The target is a MarR-family DNA-binding transcriptional regulator from Rhodanobacteraceae.

Target sequence: MKHLSPTEASRIMFALLQKVRTSTGGGGQLSLAATATLFAAMKNPGELQFDLVKEVGGVTAAAISRQIDVLDGNTKTKAGESIPRLLQRNRANTSRVNNQIDLTPEGEAFAKEFAEYMNTLLERATR

Starting antibody Fv, numbered sequentially along each chain: VH: EVQLVESGGGLIQPGGSLRLSCAASGFTLSEFYMSWVRQAPGKGLEWVSVIENSGSTYYADSVKGRFTISRDNSKNTLYLQMSSLRAEDTAVYYCARVLLLRLDYWGQGTMVTVSS VL: DIQMTQSPFTLSASVGDRVTITCRASQSINGALNWYQQKPGKAPKLLIYAATSLQSGVPSRFSGSESGTDFTLTISSLQPEDFATYYCQQMKNTPWTFGQGTKVEIK

Backbone model:
Amino acid sequence: MKHLSPTEASRIMFALLQKVRTSTGGGGQLSLAATATLFAAMKNPGELQFDLVKEVGGVTAAAISRQIDVLDGNTKTKAGESIPRLLQRNRANTSRVNNQIDLTPEGEAFAKEFAEYMNTLLERATR
Amino acid sequence: EVQLVESGGGLIQPGGSLRLSCAASGFTLSEFYMSWVRQAPGKGLEWVSVIENSGSTYYADSVKGRFTISRDNSKNTLYLQMSSLRAEDTAVYYCARVLLLRLDYWGQGTMVTVSS
Amino acid sequence: DIQMTQSPFTLSASVGDRVTITCRASQSINGALNWYQQKPGKAPKLLIYAATSLQSGVPSRFSGSESGTDFTLTISSLQPEDFATYYCQQMKNTPWTFGQGTKVEIK
């Protein structure tokens, strides 16, 4: 297996960040913290909110809760900015403040499209 | 299979009211943002309205205050209540599903004609 | 509101030609740009989303590109079934505005 050079790794990461930006309508509503929260939820769907806080690290539970609200479509977008609903809170058997965090159908579609794009980039780089 | 079927179009006099329906099948309507788009005869596409999962609604300025988008999740159906209709509202009305900032499935459309 | 200016309004081409349609946004839309195809009497069909991504089931002769606020739909080798009207649309902000449309006619 060929290891990636720093330049190759940077090109791949840049392309993946652009994929996140274009798939969610741009970076104005999706900060680095929100992006990290999204991917933390995507790698372990159904994980409890407090476990997500521990995984992201360096942020408050309130900040993570606000990022989930943005990604769940429960916060108004600035100036009519459109953001897809990617996550949802599942309150069935959890406390009101420590919800299970699942992907929406749009979140599942994004995860699939992101993975397909990443595989394409890796195939080209590792020929 | 995803399908969207509009109904409720017809001929109406100016100032009248009409309710359009869009029956969805193959997906749960409440899990997606849903939109109405219209097209006047021989003209281009014009976005009309969207309803978000939260129930928040947005409208084009040309219809704001006269049209109301809504849904009935138990019937898996989207609605557009139109009132104070004008000649310029004459168009084919499409419902469409929103997926990741795109309109990925469209209905066949229903024609609304506003004429004396 | 974000205006989408599409050109040309009408385009005549022969089968096999490379066809290019352009669309310009009045402000940055962060790649939230879609292309639709509409045939007479039919609903629009999604071709390209996120400026450059090809919708599933759409032939690879269709492609999209982005440079700043300028967007391009390209058909690399025009086929008889590509006779249609094409629309760009931004979904960065409501209202989700469309371009005026480009009617592609086969010579």
């Amino acid at each position: 297996m060929k290891h990636l050079s720093p330049t190759e790794a940077s090109r791949i990461m840049f392309a993946l960040l652009q994929k996140v930006r274009t798939s969610t309508g741009g970076g104005g509503q999706l900060s680095l913290a929100a992006t990290a929260t999204l991917f933390a939820a995507m790698k372990n769907p159904g994980e409890l909110q407090f476990d997500l806080v521990k995984e992201v690290g360096g942020v408050t539970a309130a900040a993570i809760s606000r990022q989930i609200d943005v990604l769940d479509g429960n916060t108004k977008t600035k100036a009519g900015e459109s953001i897809p609903r990617l996550l949802q809170r599942n309150r069935a058997n959890t406390s009101r403040v420590n919800n299970q965090i699942d992907l929406t159908p749009e979140g599942e579609a994004f995860a699939k499209e992101f993975a397909e794009y990443m595989n394409t980039l890796l195939e080209r780089a590792t020929r | 299979e995803v399908q969207l079927v509009e109904s409720g179009g017809g001929l109406i006099q100016p100032g009248g009211s009409l309710r359009l329906s869009c029956a969805a099948s193959g997906f749960t309507l409440s899990e997606f943002y849903m939109s109405w788009v219209r097209q006047a005869p021989g003209k281009g596409l014009e976005w009309v309205s969207v309803i978000e999962n939260s129930g928040s609604t947005y409208y084009a300025d040309s219809v704001k205050g006269r049209f109301t988008i809504s849904r009935d999740n138990s019937k898996n159906t989207l609605y557009l209540q139109m009132s104070s209709l004008r000649a310029e509202d004459t168009a084919v009305y499409y419902c469409a599903r929103v997926l990741l900032l795109r309109l990925d499935y469209w209905g066949q459309g229903t024609m609304v004609t506003v004429s004396s | 509101d974000i205006q989408m200016t599409q050109s040309p309004f009408t385009l005549s081409a022969s089968v096999g030609d490379r066809v290019t349609i352009t669309c310009r946004a009045s402000q940055s839309i962060n790649g939230a740009l879609n292309w639709y195809q509409q045939k007479p009497g039919k609903a629009p069909k999604l071709l390209i989303y996120a400026a450059t991504s090809l919708q599933s089931g759409v032939p690879s002769r269709f492609s999209g590109s982005e440079s700043g606020t300028d967007f391009t739909l390209t058909i690399s080798s025009l086929q008889p079934e590509d006779f249609a009207t094409y629309y760009c649309q931004q979904m960065k902000n409501t209202p989700w505005t469309f371009g005026q449309g480009t009617k592609v006619e086969i010579k």

All structures and changes in binding described here are computed predictions, and none has been checked by experiment.

## Round 1: VH Y33R

VH Y33R, in CDR-H1, gives a predicted gain. The tyrosine hydrogen-bonds to the backbone of target I83 and rests against target R85. The arginine instead hydrogen-bonds to target S82, lies against P84 and forms a salt bridge with E106. Pairing a positive charge with this helix glutamate probably outweighs a few contacts lost elsewhere. New hydrogen bonds also link VH E52 to target S82 and the VL N30 side chain to target R21. This design becomes the template.

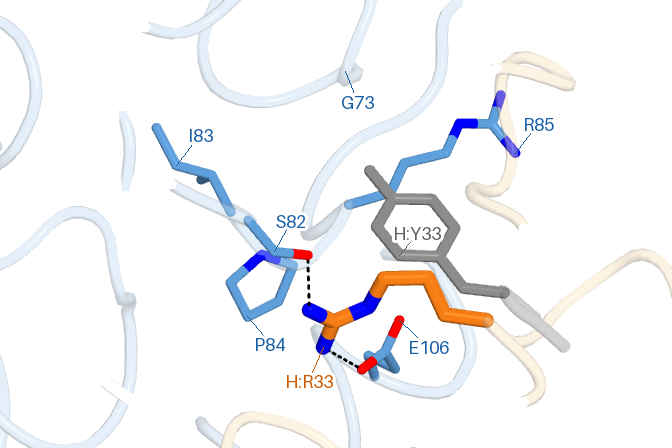
VH Y33R, with the old side chain in gray, the new one in orange and target residues including S82, P84 and E106 in blue. Dashes in these pictures mark polar contacts in a single prediction; some don't hold up in repeat predictions, and the text doesn't count them.

## Round 2: VH L99V and VL S53V

Combining VH L99V in CDR-H3 with VL S53V in CDR-L2 brings a large predicted loss. In the template, VH L99 sits against target E106, while VL S53 only grazes target K19. The variant cannot be placed on the target with confidence, so there are no new contacts to interpret, and either edit could be responsible. Neither is kept.

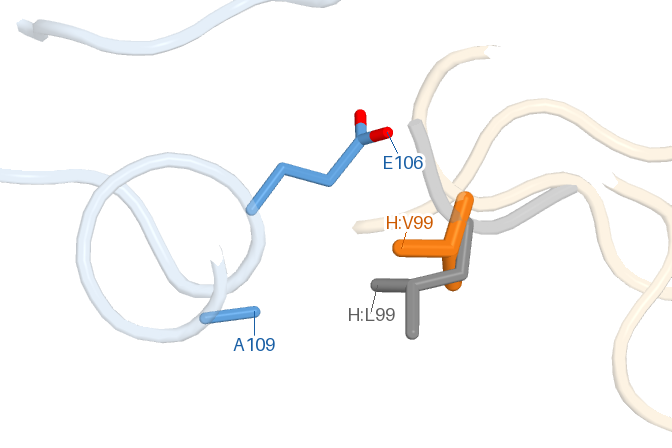
VH L99V near target E106 and A109, with the variant laid onto the template's pose.

## Round 3: VH F32R and VL W96S

VH F32R in CDR-H1 and VL W96S in CDR-L3 are together predicted to be strongly deleterious. The phenylalanine covers target P105 and E106, which the arginine hardly reaches, so a nearby acid does not guarantee a salt bridge. The serine gives up the tryptophan's light touch on target S82, and VH E52 loses its hydrogen bond there. Removing either ring could explain the result. The template stands.

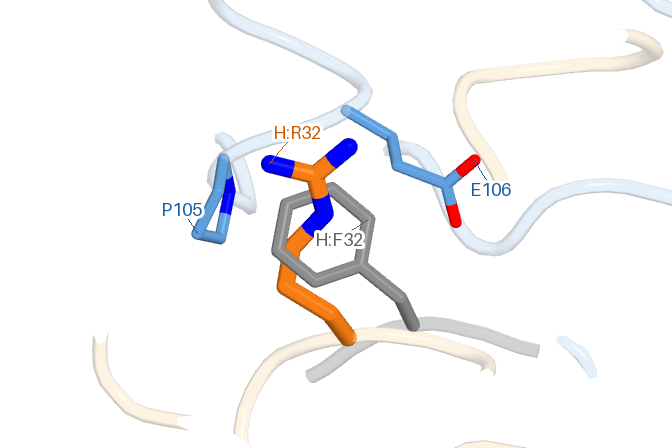
VH F32R beside target P105 and E106.

## Round 4: VH E31Y and VL T94S

A large predicted loss follows VH E31Y in CDR-H1 paired with VL T94S in CDR-L3. Before the edits, VH E31 lies against target P105, and VL T94 meets target G80 through packing and a backbone hydrogen bond. Afterward the antibody adopts a different pose: the tyrosine contacts target K19, T22 and Y117, and the serine has no stable partner. The new contacts apparently do not replace the old arrangement, and both edits are dropped.

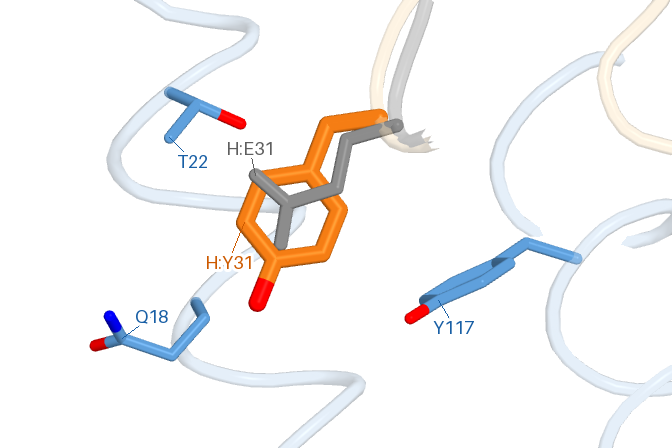
VH E31Y near target Q18, T22 and Y117, with the old binder laid onto the new pose.

## Round 5: VL N30V

VL N30V, in CDR-L1, is predicted to be beneficial. The asparagine hydrogen-bonds to target R21, whereas the valine packs against it. Arginine has a hydrocarbon stretch beneath its charged tip, which a compact nonpolar side chain can cover. That may be worth more than an exposed hydrogen bond competing with water. The edit joins VH Y33R in the template.

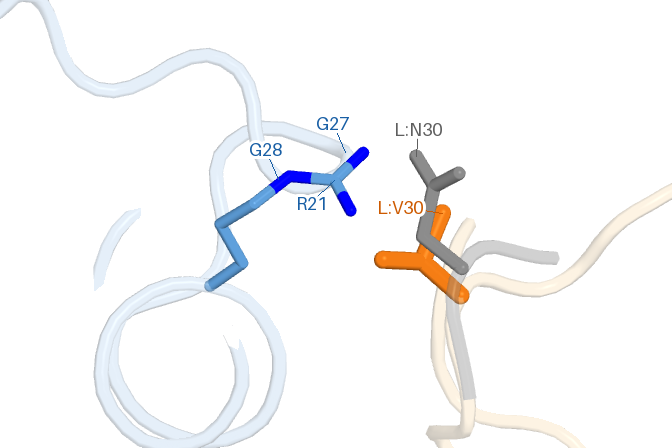
VL N30V beside target R21, G27 and G28.

## Round 6: VH N53G

For VH N53G, in CDR-H2, the result is a predicted loss. The asparagine leans on target R85, and glycine, having no side chain, makes no lasting contact. VH Y58 picks up target G80, apparently too little to compensate. Glycine may also loosen the loop. The template keeps its asparagine.

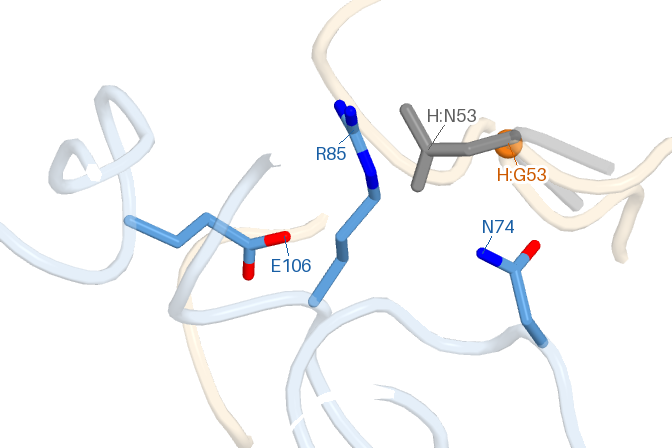
VH N53G near target N74, R85 and E106.

## Round 7: VH L99F

VH L99F is predicted to be neutral. The ring retains the leucine's contact with target E106 and extends to A109 on the same helix. Elsewhere, hydrogen bonds form to the backbone of target G73 and T77, and VH L101 reaches target S23, but VH E31 leaves target P105. The site seems to have room for a larger hydrophobic residue without rewarding it. The leucine stays.

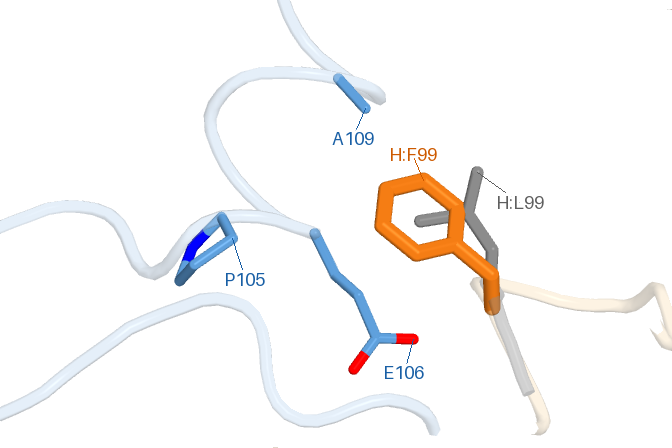
VH L99F beside target P105, E106 and A109.

## Round 8: VL V30Q

VL V30Q produces a predicted loss. Where the valine sits firmly against target R21, the glutamine only brushes R21, T22 and G26. The pose shifts, and VL K92 comes away from target G27. A flexible side chain that makes no definite interaction here is probably a poor exchange for the valine's packing. The edit is discarded.

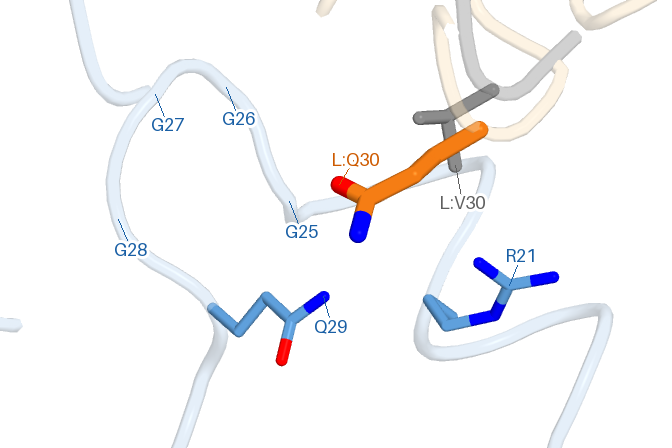
VL V30Q near target R21 and the stretch from G25 to Q29.

## Round 9: VH R33Y

Restoring the original residue with VH R33Y is predicted to be deleterious. The tyrosine returns to target I83 and R85, and VH L100 and L101 regain some packing, but the salt bridge to target E106 disappears, as does the VL K92 contact with target G27. This mirrors round 1, now with valine at VL 30, and supports the inference that the charge pair matters. The arginine remains.

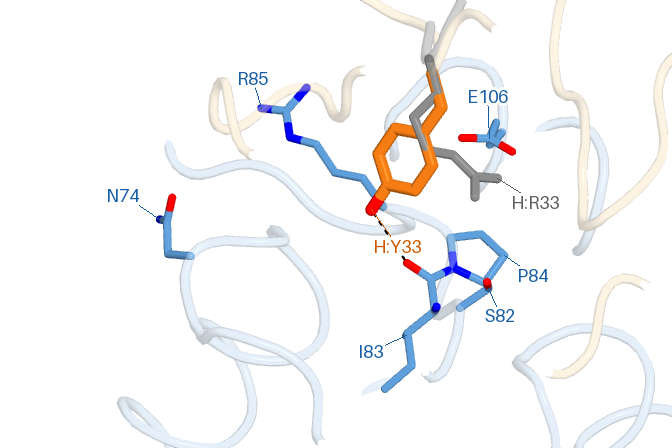
VH R33Y among target S82, I83, P84, R85 and E106.

## Round 10: VH F32I

On its own, VH F32I causes a large predicted loss. Isoleucine still meets target E106 but no longer covers P105, and VH E52 again loses its hydrogen bond to target S82. Aromatic faces stack well on proline rings, so shape probably matters here beyond hydrophobicity. This fits round 3, where arginine also fails to cover the proline. The template is unchanged.

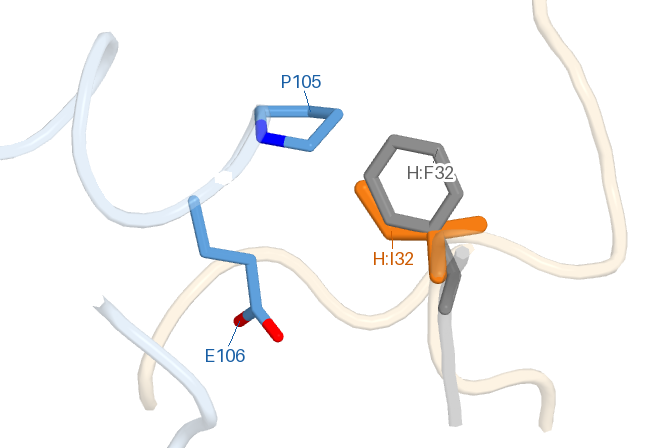
VH F32I beside target P105 and E106.

## Round 11: VH N53W and VL V30W

Two tryptophans, VH N53W and VL V30W, add up to a predicted loss. VH W53 rests on target R85 as the asparagine does, and VL W30 keeps the valine's contact with target R21 while adding Q29. No listed partner is lost, so the contacts do not explain the outcome, and the two edits cannot be judged separately. Neither is carried forward.

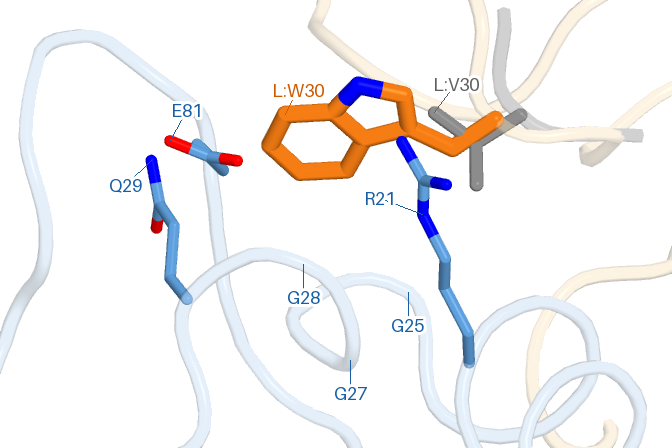
VL V30W near target R21, G27, G28 and Q29.

## Round 12: VH L101I and VL V30N

VH L101I, in CDR-H3, combined with VL V30N is predicted to be neutral. The isoleucine touches target S23 in place of G25. The asparagine trades packing on target R21 for a backbone hydrogen bond to T22, and further contacts form with target G80 and S82. Since round 5 favors valine over asparagine, these additions may be offsetting a cost, though the paired edits leave that uncertain. The template stays.

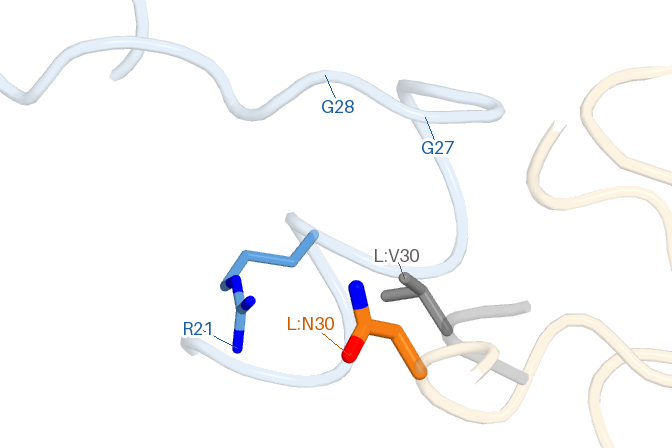
VL V30N beside target R21, G27 and G28.

## Round 13: VH L101F

No appreciable change is predicted for VH L101F. The leucine touches only target G25, while the phenylalanine spreads across S23 to G26 and reaches I83 and P84. VH R33 also engages target S82 and I83 more closely. More contact need not mean better predicted binding, perhaps because pinning down a glycine-rich loop has its own cost. The edit is not kept.

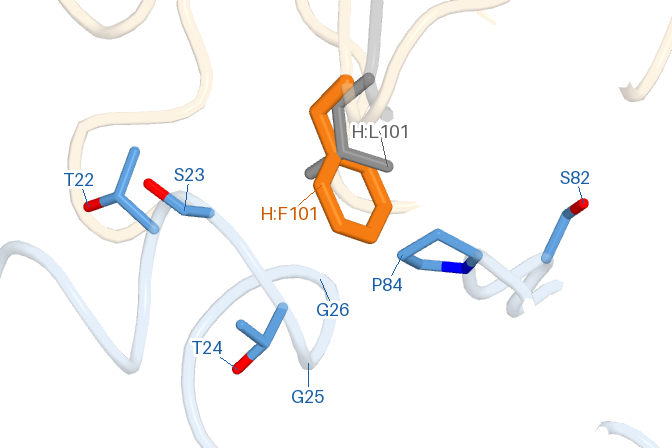
VH L101F among target S23, T24, G25, G26 and P84.

## Round 14: VH L101R and VL W96L

The pair VH L101R and VL W96L is also predicted to be neutral. Arginine lies against target G25 just as leucine does, without finding a salt bridge. VL L96 loses the tryptophan's faint contact with target S82, and minor contacts come and go elsewhere. Unless the effects cancel, VH 101 tolerates a charge and the ring at VL 96 is dispensable. The template is retained.

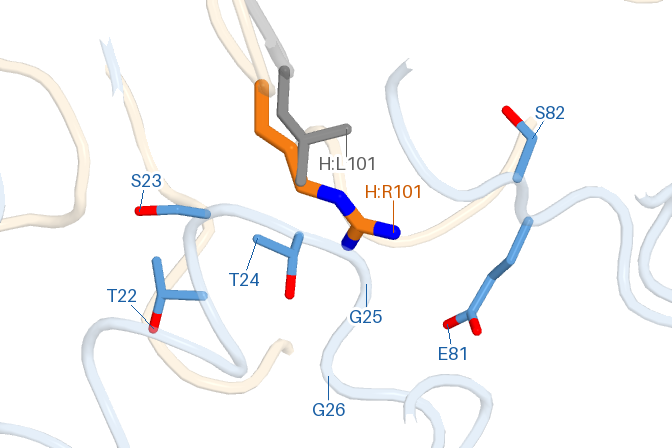
VH L101R near target S23, G25, E81 and S82.

## Round 15: VH Y58N and VH L101A

VH Y58N in CDR-H2, together with VH L101A, yields a predicted gain. The tyrosine has no consistent target contact, and the asparagine just reaches target G80. The alanine gives up target G25 and lightly touches T22 and S23. Meanwhile VH L100 adds packing on target A109, and the VL V30 backbone hydrogen-bonds to target T22. Smaller side chains may let their neighbors settle closer, but neither edit can be credited alone. Both enter the template.

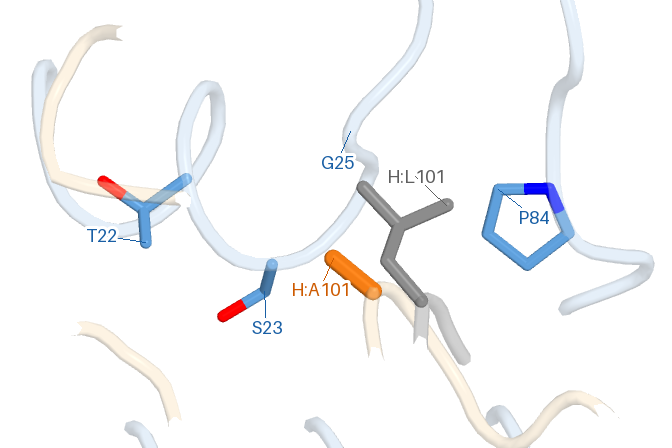
VH L101A near target T22, S23, G25 and P84.

## Round 16: VH L99M

With VH L99M, predicted binding is essentially unchanged. Methionine lies against target E106 much as leucine does. Taken with the phenylalanine of round 7, this suggests that several medium or large hydrophobic residues serve equally well. The template keeps leucine.

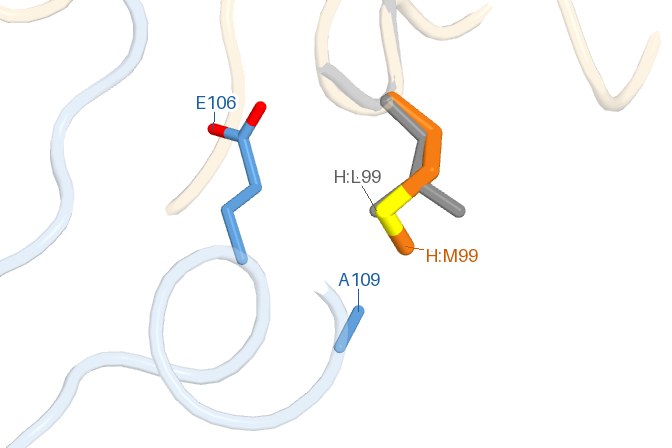
VH L99M beside target E106 and A109.

## Round 17: VL V30E

VL V30E is predicted to be neutral. Glutamate preserves both the packing on target R21 and the backbone hydrogen bond to T22, and adds a salt bridge to R21. The cost of stripping water from the charges may cancel that addition. Unlike the similarly sized glutamine of round 8, it stays seated on the arginine, plausibly held by its charge. Valine is retained.

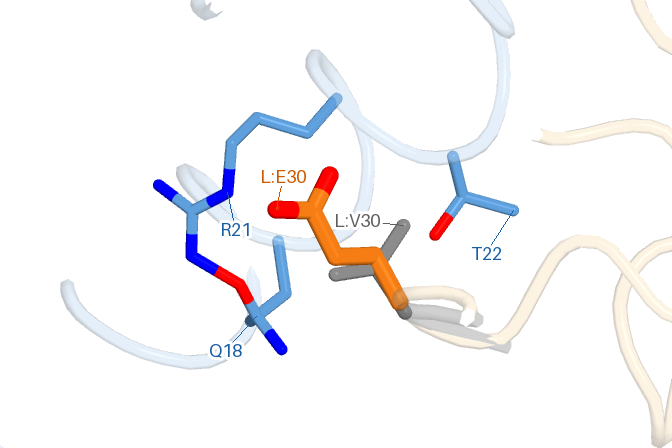
VL V30E beside target Q18, R21 and T22.

## The best design and what the target wants

The best design is the template from round 15. It carries VH Y33R, VH Y58N, VH L101A and VL N30V, and shows a large predicted gain over the start.

Its sequence: VH: EVQLVESGGGLIQPGGSLRLSCAASGFTLSEFRMSWVRQAPGKGLEWVSVIENSGSTNYADSVKGRFTISRDNSKNTLYLQMSSLRAEDTAVYYCARVLLARLDYWGQGTMVTVSS VL: DIQMTQSPFTLSASVGDRVTITCRASQSIVGALNWYQQKPGKAPKLLIYAATSLQSGVPSRFSGSESGTDFTLTISSLQPEDFATYYCQQMKNTPWTFGQGTKVEIK

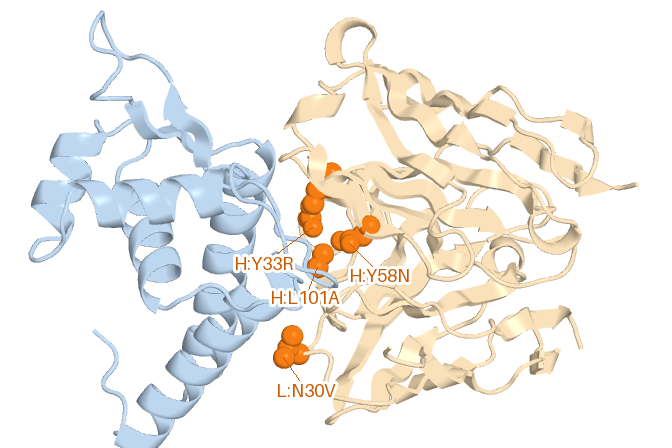
The whole final complex, with the target in pale blue, the binder in pale orange and the side chains that differ from the start as orange spheres.

The predictions favor a binder that grips both the target helix from P105 to E113 and the loop from G80 to R85. The clearest preferences are an aromatic ring at VH 32, over target P105, and arginine at VH 33, pairing with target E106 while reaching the loop. VH L100 packs against target P84, E106, A109 and F110, and VH R102 and VL Y49 meet target E113, although none of these three binder residues is varied. VH E52 and VL N93 and T94 supply hydrogen bonds to the loop.

At the edges, the predictions favor valine or glutamate at VL 30, seated against target R21, and asparagine over glycine at VH 53, against target R85. VH 99 accepts leucine, methionine or phenylalanine. Extra bulk at VH 101 brings no predicted benefit, and alanine there is favored in combination with asparagine at VH 58.

The single edits to avoid are isoleucine at VH 32, tyrosine at VH 33, glycine at VH 53 and glutamine at VL 30. The pairs that unsettle the modelled pose, VH L99V with VL S53V and VH E31Y with VL T94S, are also disfavored, as are VH F32R with VL W96S and the two tryptophans at VH 53 and VL 30.